# Designing a minibinder against ribonuclease T1

The target is ribonuclease T1 from Sordariales, possibly one domain of it.

Target sequence: MMKLLLGLAAHASTLSVFASPHPSQASTAAGDNITPSNWTCGTHAYASWETSQAASLGYSLLQSSEYNGNYPHEFLNREGFNFDTDPPYYEYPILPGSSYTGGSPGPDRVIFDIDGILDGLITHTGASGNDFVACTEKTITVA

Starting binder: SLFEYYVSMAQSDEDILRVMQILRRMKRRNAANGAAPPGELSTAELDLLLDYLWQKYQRRRRQRQ

All structures and effects of sequence changes described here are computed predictions, not measurements.

## Contacts along the binder's helices

Variant 1 makes the changes Glu4Gln, Arg24Tyr and Asp51Arg. Binder Glu4 has no steady contact. Arg24 lies against target Trp49 and Ser98 and hydrogen-bonds to Gln53 and Ser99, while Asp51 bonds to target Ser48 and touches Trp49. Is this a predicted gain, loss or neutral step for binding?

Result: A loss, with no reliable pose. Two sets of hydrogen bonds are disturbed together, so either could matter. The starting design remains the parent.

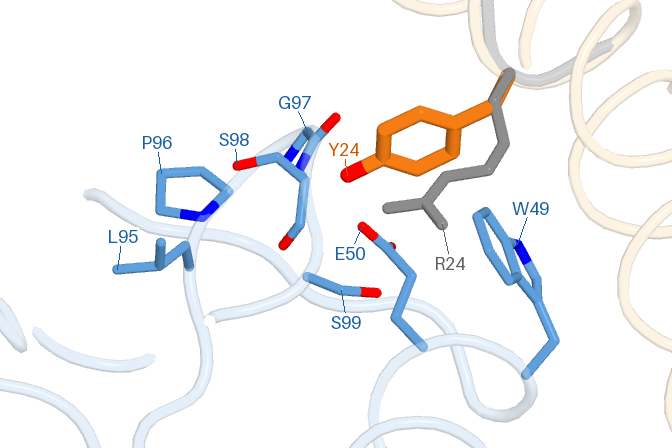
Arg24Tyr on the parent's pose near target Trp49, Ser98 and Ser99, with the old side chain gray, the new one orange and target residues blue. Dashes in these pictures mark polar contacts in a single prediction; the description keeps to bonds found in a majority of the models.

Variant 2 combines Trp54Met and Arg62Ile in helix 3. Binder Trp54 covers target Trp49, Ser52, Gln53 and Ser56 and hydrogen-bonds to Ser52; Arg62 is free of the target. Which way would predicted binding move?

Result: Downward, most likely, and no dependable pose emerges. Methionine lacks the indole's broad face and hydrogen-bond donor, a plausible cause.

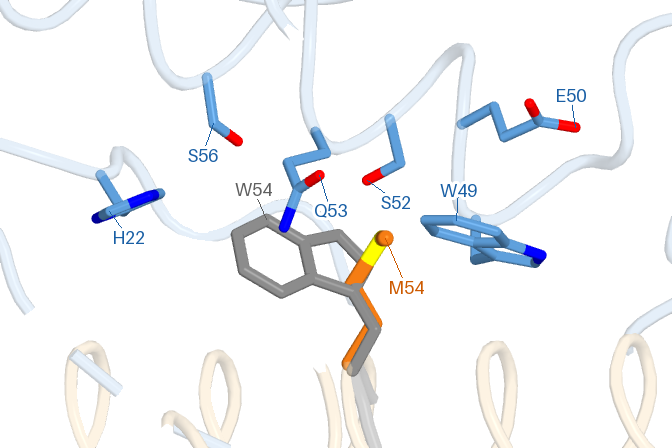
Trp54Met on the parent's pose, near target Trp49, Ser52 and Gln53.

Variant 3 carries Phe3Glu and Leu48Phe. Binder Phe3, in helix 1, rests on target Leu5, while Leu48 has no steady partner. Is it predicted to bind worse than the parent?

Result: Yes, worse, and its placement is uncertain. Glutamate would suit a leucine neighbour poorly, but the added bulk at 48 could equally be responsible.

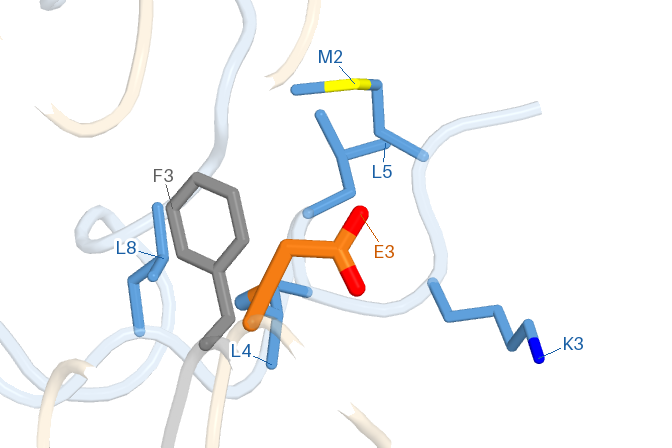
Phe3Glu near target Leu4, Leu5 and Leu8.

Variant 4 pairs Leu50Phe with Gln55Asn in helix 3. Binder Leu50 touches target Trp49, and Gln55 makes no lasting contact. Is the pair positive, negative or null for predicted affinity?

Result: Negative, most likely, with no settled pose. A rigid ring may fit badly beside target Trp49, and asparagine is also a poorer helix former than glutamine.

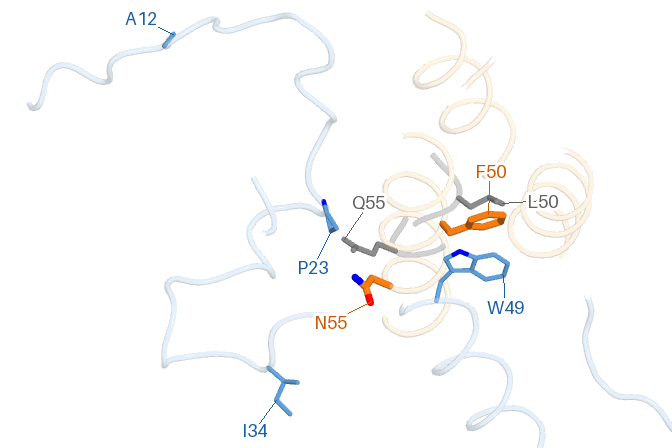
Gln55Asn and Leu50Phe, with target Ile34 and Trp49.

Variant 5 introduces Lys27Leu, Trp54Ile and Lys56Tyr. Binder Lys27, in helix 2, forms a salt bridge with target Glu50, Trp54 covers the target helix around Ser52, and Lys56 is unengaged. What happens to the modelled strength of the complex?

Result: It weakens, and the pose is unreliable. Losing the charge pair or the indole could explain this.

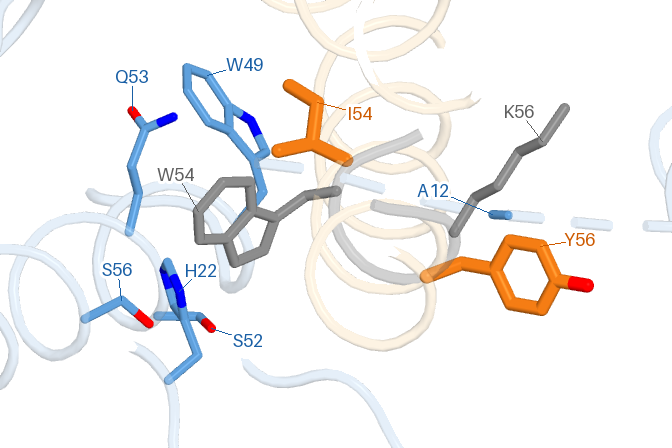
Trp54Ile and Lys56Tyr on the parent's pose, with target Trp49, Ser52 and Gln53.

Variant 6 has Arg24Gln and Ala35Ser. Binder Arg24 reaches target Trp49, Gln53, Ser98 and Ser99; Ala35 sits in a loop without target contact. Is this expected to be favourable or unfavourable for binding?

Result: Favourable, and it becomes the parent. The pose shifts, Gln24 keeps only the contact with target Trp49, and Ser35 stays unengaged. Arginine's hydrogen bonds appear dispensable, and a neutral side chain may sit more comfortably here.

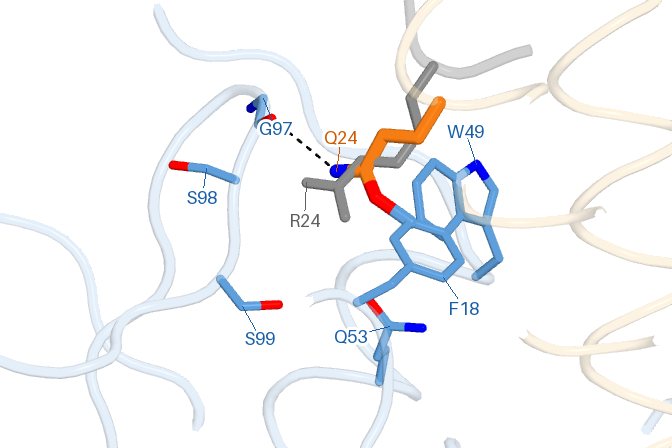
Arg24Gln near target Trp49, Gln53 and Ser98.

## The face toward target Trp49 and its outskirts

Variant 7 makes Lys56Glu and Arg64Trp in helix 3, where neither original residue holds a target contact. Do the predictions show a gain, a loss or no difference?

Result: A loss. The pose differs, yet neither new residue engages the target, so the contacts offer no explanation.

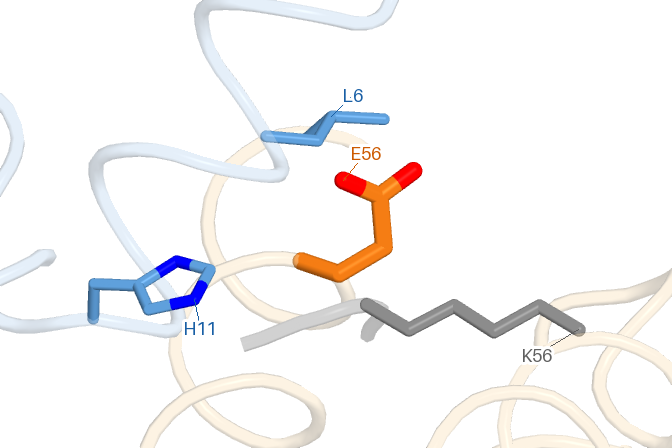
Lys56Glu with target Leu6 and His11.

Variant 8 brings Phe3Arg, Ser12Thr and Leu50Met. In this parent, binder Phe3 and the loop residue Ser12 have no steady contacts, while Leu50 meets target Trp49. Where would predicted binding go?

Result: Upward, most likely, making this the new parent. In a different pose, Met50 lies against target Trp49, while Arg3 and Thr12 remain free. Flexible methionine may mould better to the ring, though its contribution is not isolated.

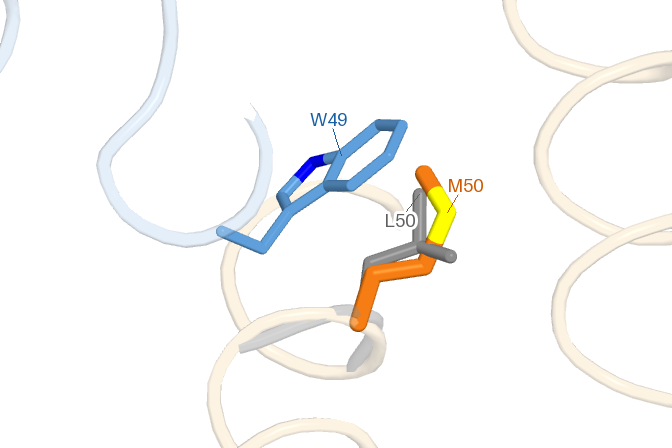
Leu50Met beside target Trp49, with the old binder laid onto the new pose.

Variant 9 combines Met50Leu and Trp54Phe. Both original binder residues touch target Trp49, and Trp54 also meets Gln53 and hydrogen-bonds to Ser52. Is modelled binding worse than the parent's?

Result: Yes, far worse, with no trustworthy pose. Phenylalanine is aromatic but smaller and cannot donate the hydrogen bond. Returning to leucine at 50 may add to the cost.

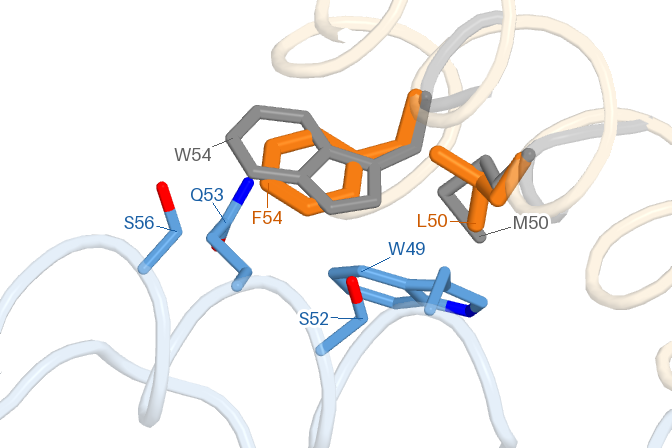
Trp54Phe and Met50Leu on the parent's pose, near target Trp49 and Ser52.

Variant 10 alters helix 2 with Gln24Glu and Lys27Leu. Binder Gln24 rests on target Trp49, and Lys27 pairs with target Glu50. How does this rate for predicted affinity?

Result: Strongly negative, most likely, and no clear pose forms. The salt bridge is removed and an acid arrives near target Glu50, probably replacing attraction with repulsion.

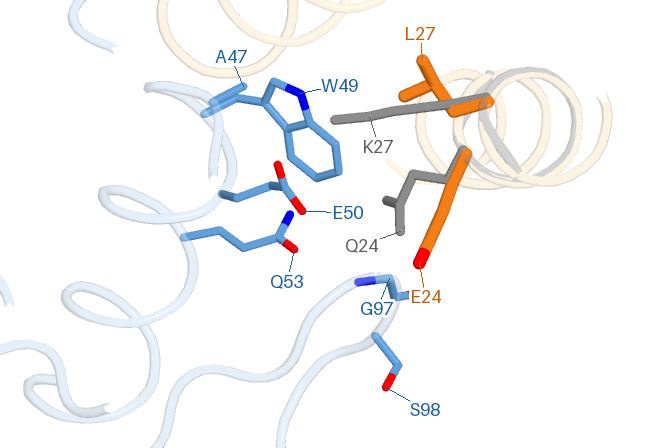
Gln24Glu and Lys27Leu on the parent's pose, near target Trp49 and Glu50.

Variant 11 carries Leu48Pro and Gln55Arg. Binder Leu48 now contacts target Val142, and Gln55 grazes target Ile34. What does this do to the computed strength of the complex?

Result: It weakens it greatly. The pose shifts, Pro48 loses the contact, and Arg55 only brushes target Ile34, Pro36 and Ser48. Binder Arg28 gains packing against target Gly97, but proline probably distorts helix 3.

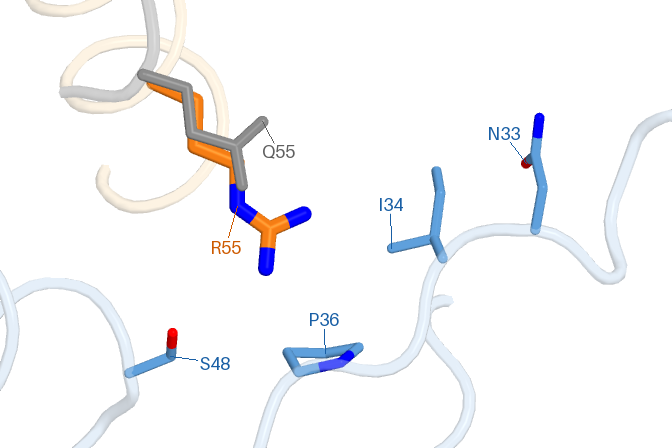
Gln55Arg near target Ile34, Pro36 and Ser48.

## Polar contacts and the target helix

Variant 12 pairs Lys27Ser with Gln58Leu. Binder Lys27 bridges to target Glu50, and Gln58 hydrogen-bonds to target Ser52. Is the predicted effect favourable or unfavourable?

Result: Very unfavourable, leaving the placement uncertain. Serine is short and uncharged, and leucine's side chain cannot hydrogen-bond, so both polar links are presumably lost.

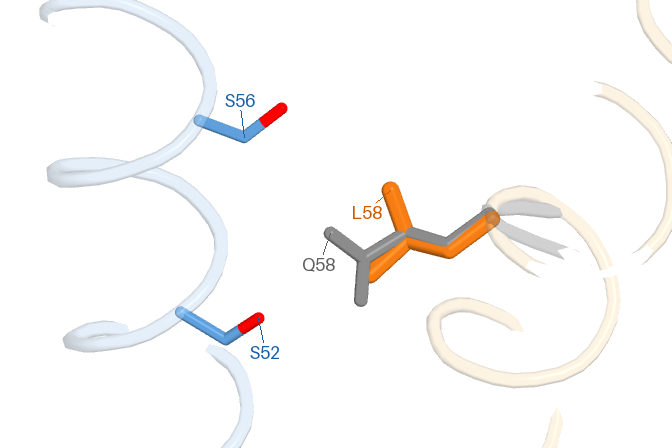
Gln58Leu on the parent's pose, near target Ser52 and Ser56.

Variant 13 introduces Met50Trp and Trp54Gln. Binder Met50 and Trp54 both lie against target Trp49, with Trp54 extending to Ser52 and Gln53. Would you label it a predicted gain, loss or neutral step?

Result: A large loss, without a reliable pose. A tryptophan one helical turn earlier does not appear to substitute: it may crowd position 50, while glutamine covers too little at 54.

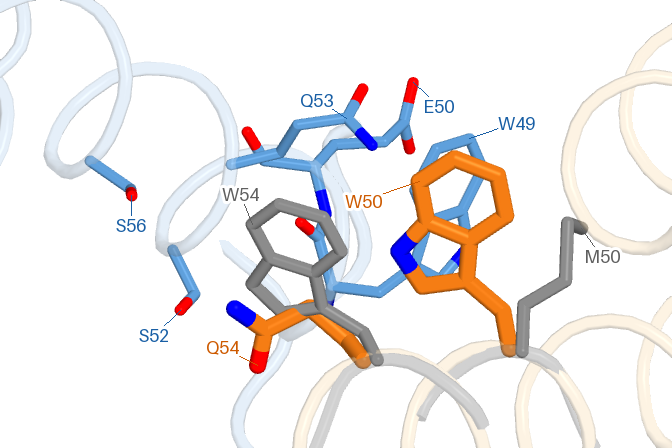
Trp54Gln and Met50Trp on the parent's pose, near target Trp49, Ser52 and Gln53.

Variant 14 has Asp47Tyr and Arg61His in helix 3. Binder Asp47 touches target Ala47 and hydrogen-bonds to Trp49, though it sits near the like-charged Glu50. Arg61 is unengaged. In which direction would modelled binding move?

Result: Sharply downward, most likely, with no settled pose. Tyrosine removes the possible repulsion but may be too bulky to preserve the hydrogen bond.

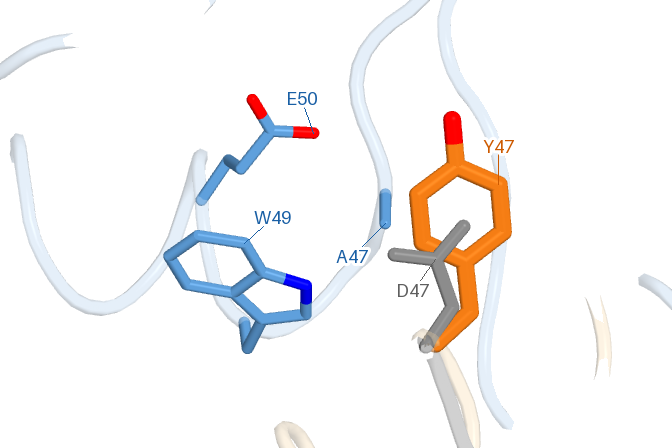
Asp47Tyr on the parent's pose, near target Ala47, Trp49 and Glu50.

Variant 15 makes Asp47Lys and Arg62Ile, reversing the binder charge that lies by target Ala47, Trp49 and Glu50. Arg62 has no steady partner. Is it expected to bind worse than the parent?

Result: Yes, far worse, and the pose is again doubtful. Lysine could attract target Glu50, but its side chain cannot accept a hydrogen bond. Aspartate's close fit to target Trp49 seems to outweigh the nearby like charge.

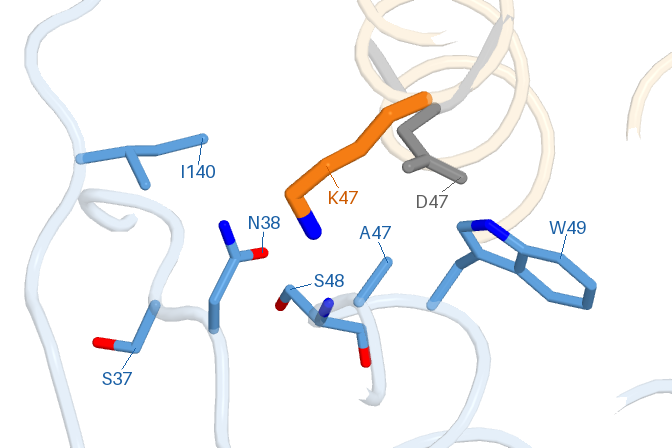
Asp47Lys on the parent's pose, near target Ala47, Ser48 and Trp49.

## Helix 3 and the target's loops

Variant 16 shortens helix 3 side chains with Leu49Val and Arg64Ala. Neither original residue steadily touches the target. Is this positive, negative or null for computed affinity?

Result: Positive, most likely, and it becomes the parent. Neither new residue makes contact, but the pose shifts and binder Arg62 forms a salt bridge with target Asp32. Any benefit appears indirect.

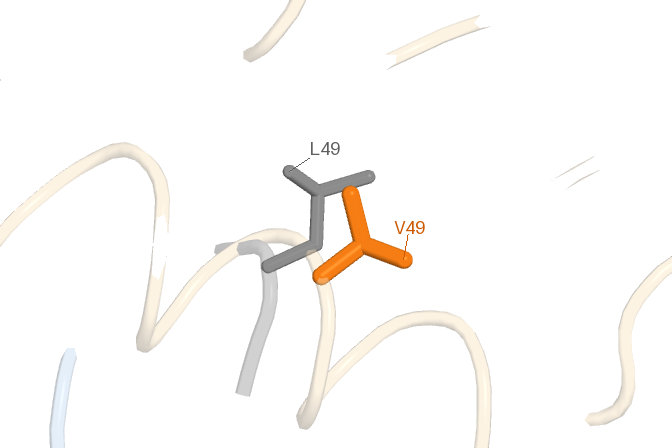
Leu49Val, with no target residue close enough to be drawn.

Variant 17 combines Gln24Met and Gln55Ala. Binder Gln24 meets target Trp49, while Gln55 only skims target Ile34. How does the predicted strength of the complex respond?

Result: It strengthens, and this variant is carried forward. In a different pose, Met24 touches both target Trp49 and Ser98, and Ala55 makes no contact. Methionine may extend the nonpolar cover over the ring, while alanine may steady the helix.

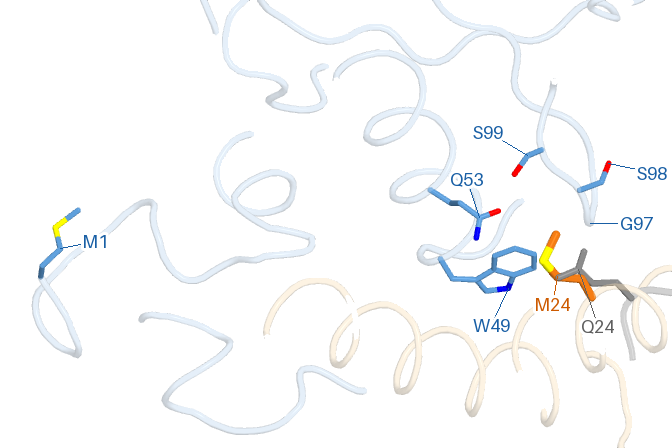
Gln24Met near target Trp49 and Ser98.

Variant 18 brings Arg28Gln, Arg59Tyr and Arg62Ile. Binder Arg28, in helix 2, lies along target Gly97 and Ser98 and hydrogen-bonds to the Gly97 backbone. Arg59 is free, and Arg62 now just grazes target Ala9. Do the predictions favour this variant?

Result: No, it is unfavourable. The pose shifts, and Gln28 keeps the hydrogen bond but loses the packing, perhaps because it is shorter. Tyr59 stays free and Ile62 brushes target Pro21. Binder Trp54 gains contact with target Phe18, without offsetting the loss.

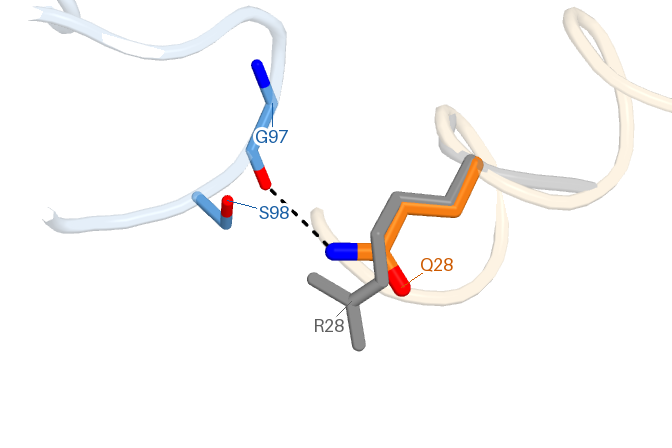
Arg28Gln near target Gly97 and Ser98, with the old binder laid onto the new pose.

## What this target wants

Variant 17 is the best design, with a confidently modelled interface and predicted binding far better than the start's.

Final binder: SLREYYVSMAQTDEDILRVMQILMRMKRRNAANGSAPPGELSTAELDLVMDYLWAKYQRRRRQAQ

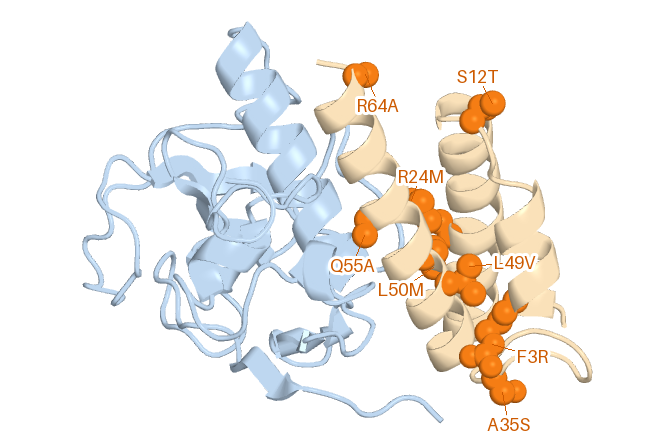
The final complex, with the target pale blue, the binder pale orange and side chains that differ from the start as orange spheres.

The predictions favour surrounding target Trp49 with flexible nonpolar side chains, here binder Met20, Met24 and Met50. They also favour Trp54, which spans target Trp49, Ser52 and Gln53 and hydrogen-bonds to Ser52. Binder Leu48 adds contact with target Val142.

Around this core, the favoured binder keeps Lys27 opposite target Glu50 and the long Arg28 along the target's Gly97 loop. Asp47 and Asp51 supply short hydrogen-bond acceptors for target Trp49 and Ser48, and Gln58 bonds to target Ser52.

The predictions argue against smaller residues at binder position 54, aromatic rings at 24 or 50, an acid at 24, removing the charge at 27, replacing either aspartate, and proline within helix 3. Every variant carries several changes, so these preferences are inferences from combinations.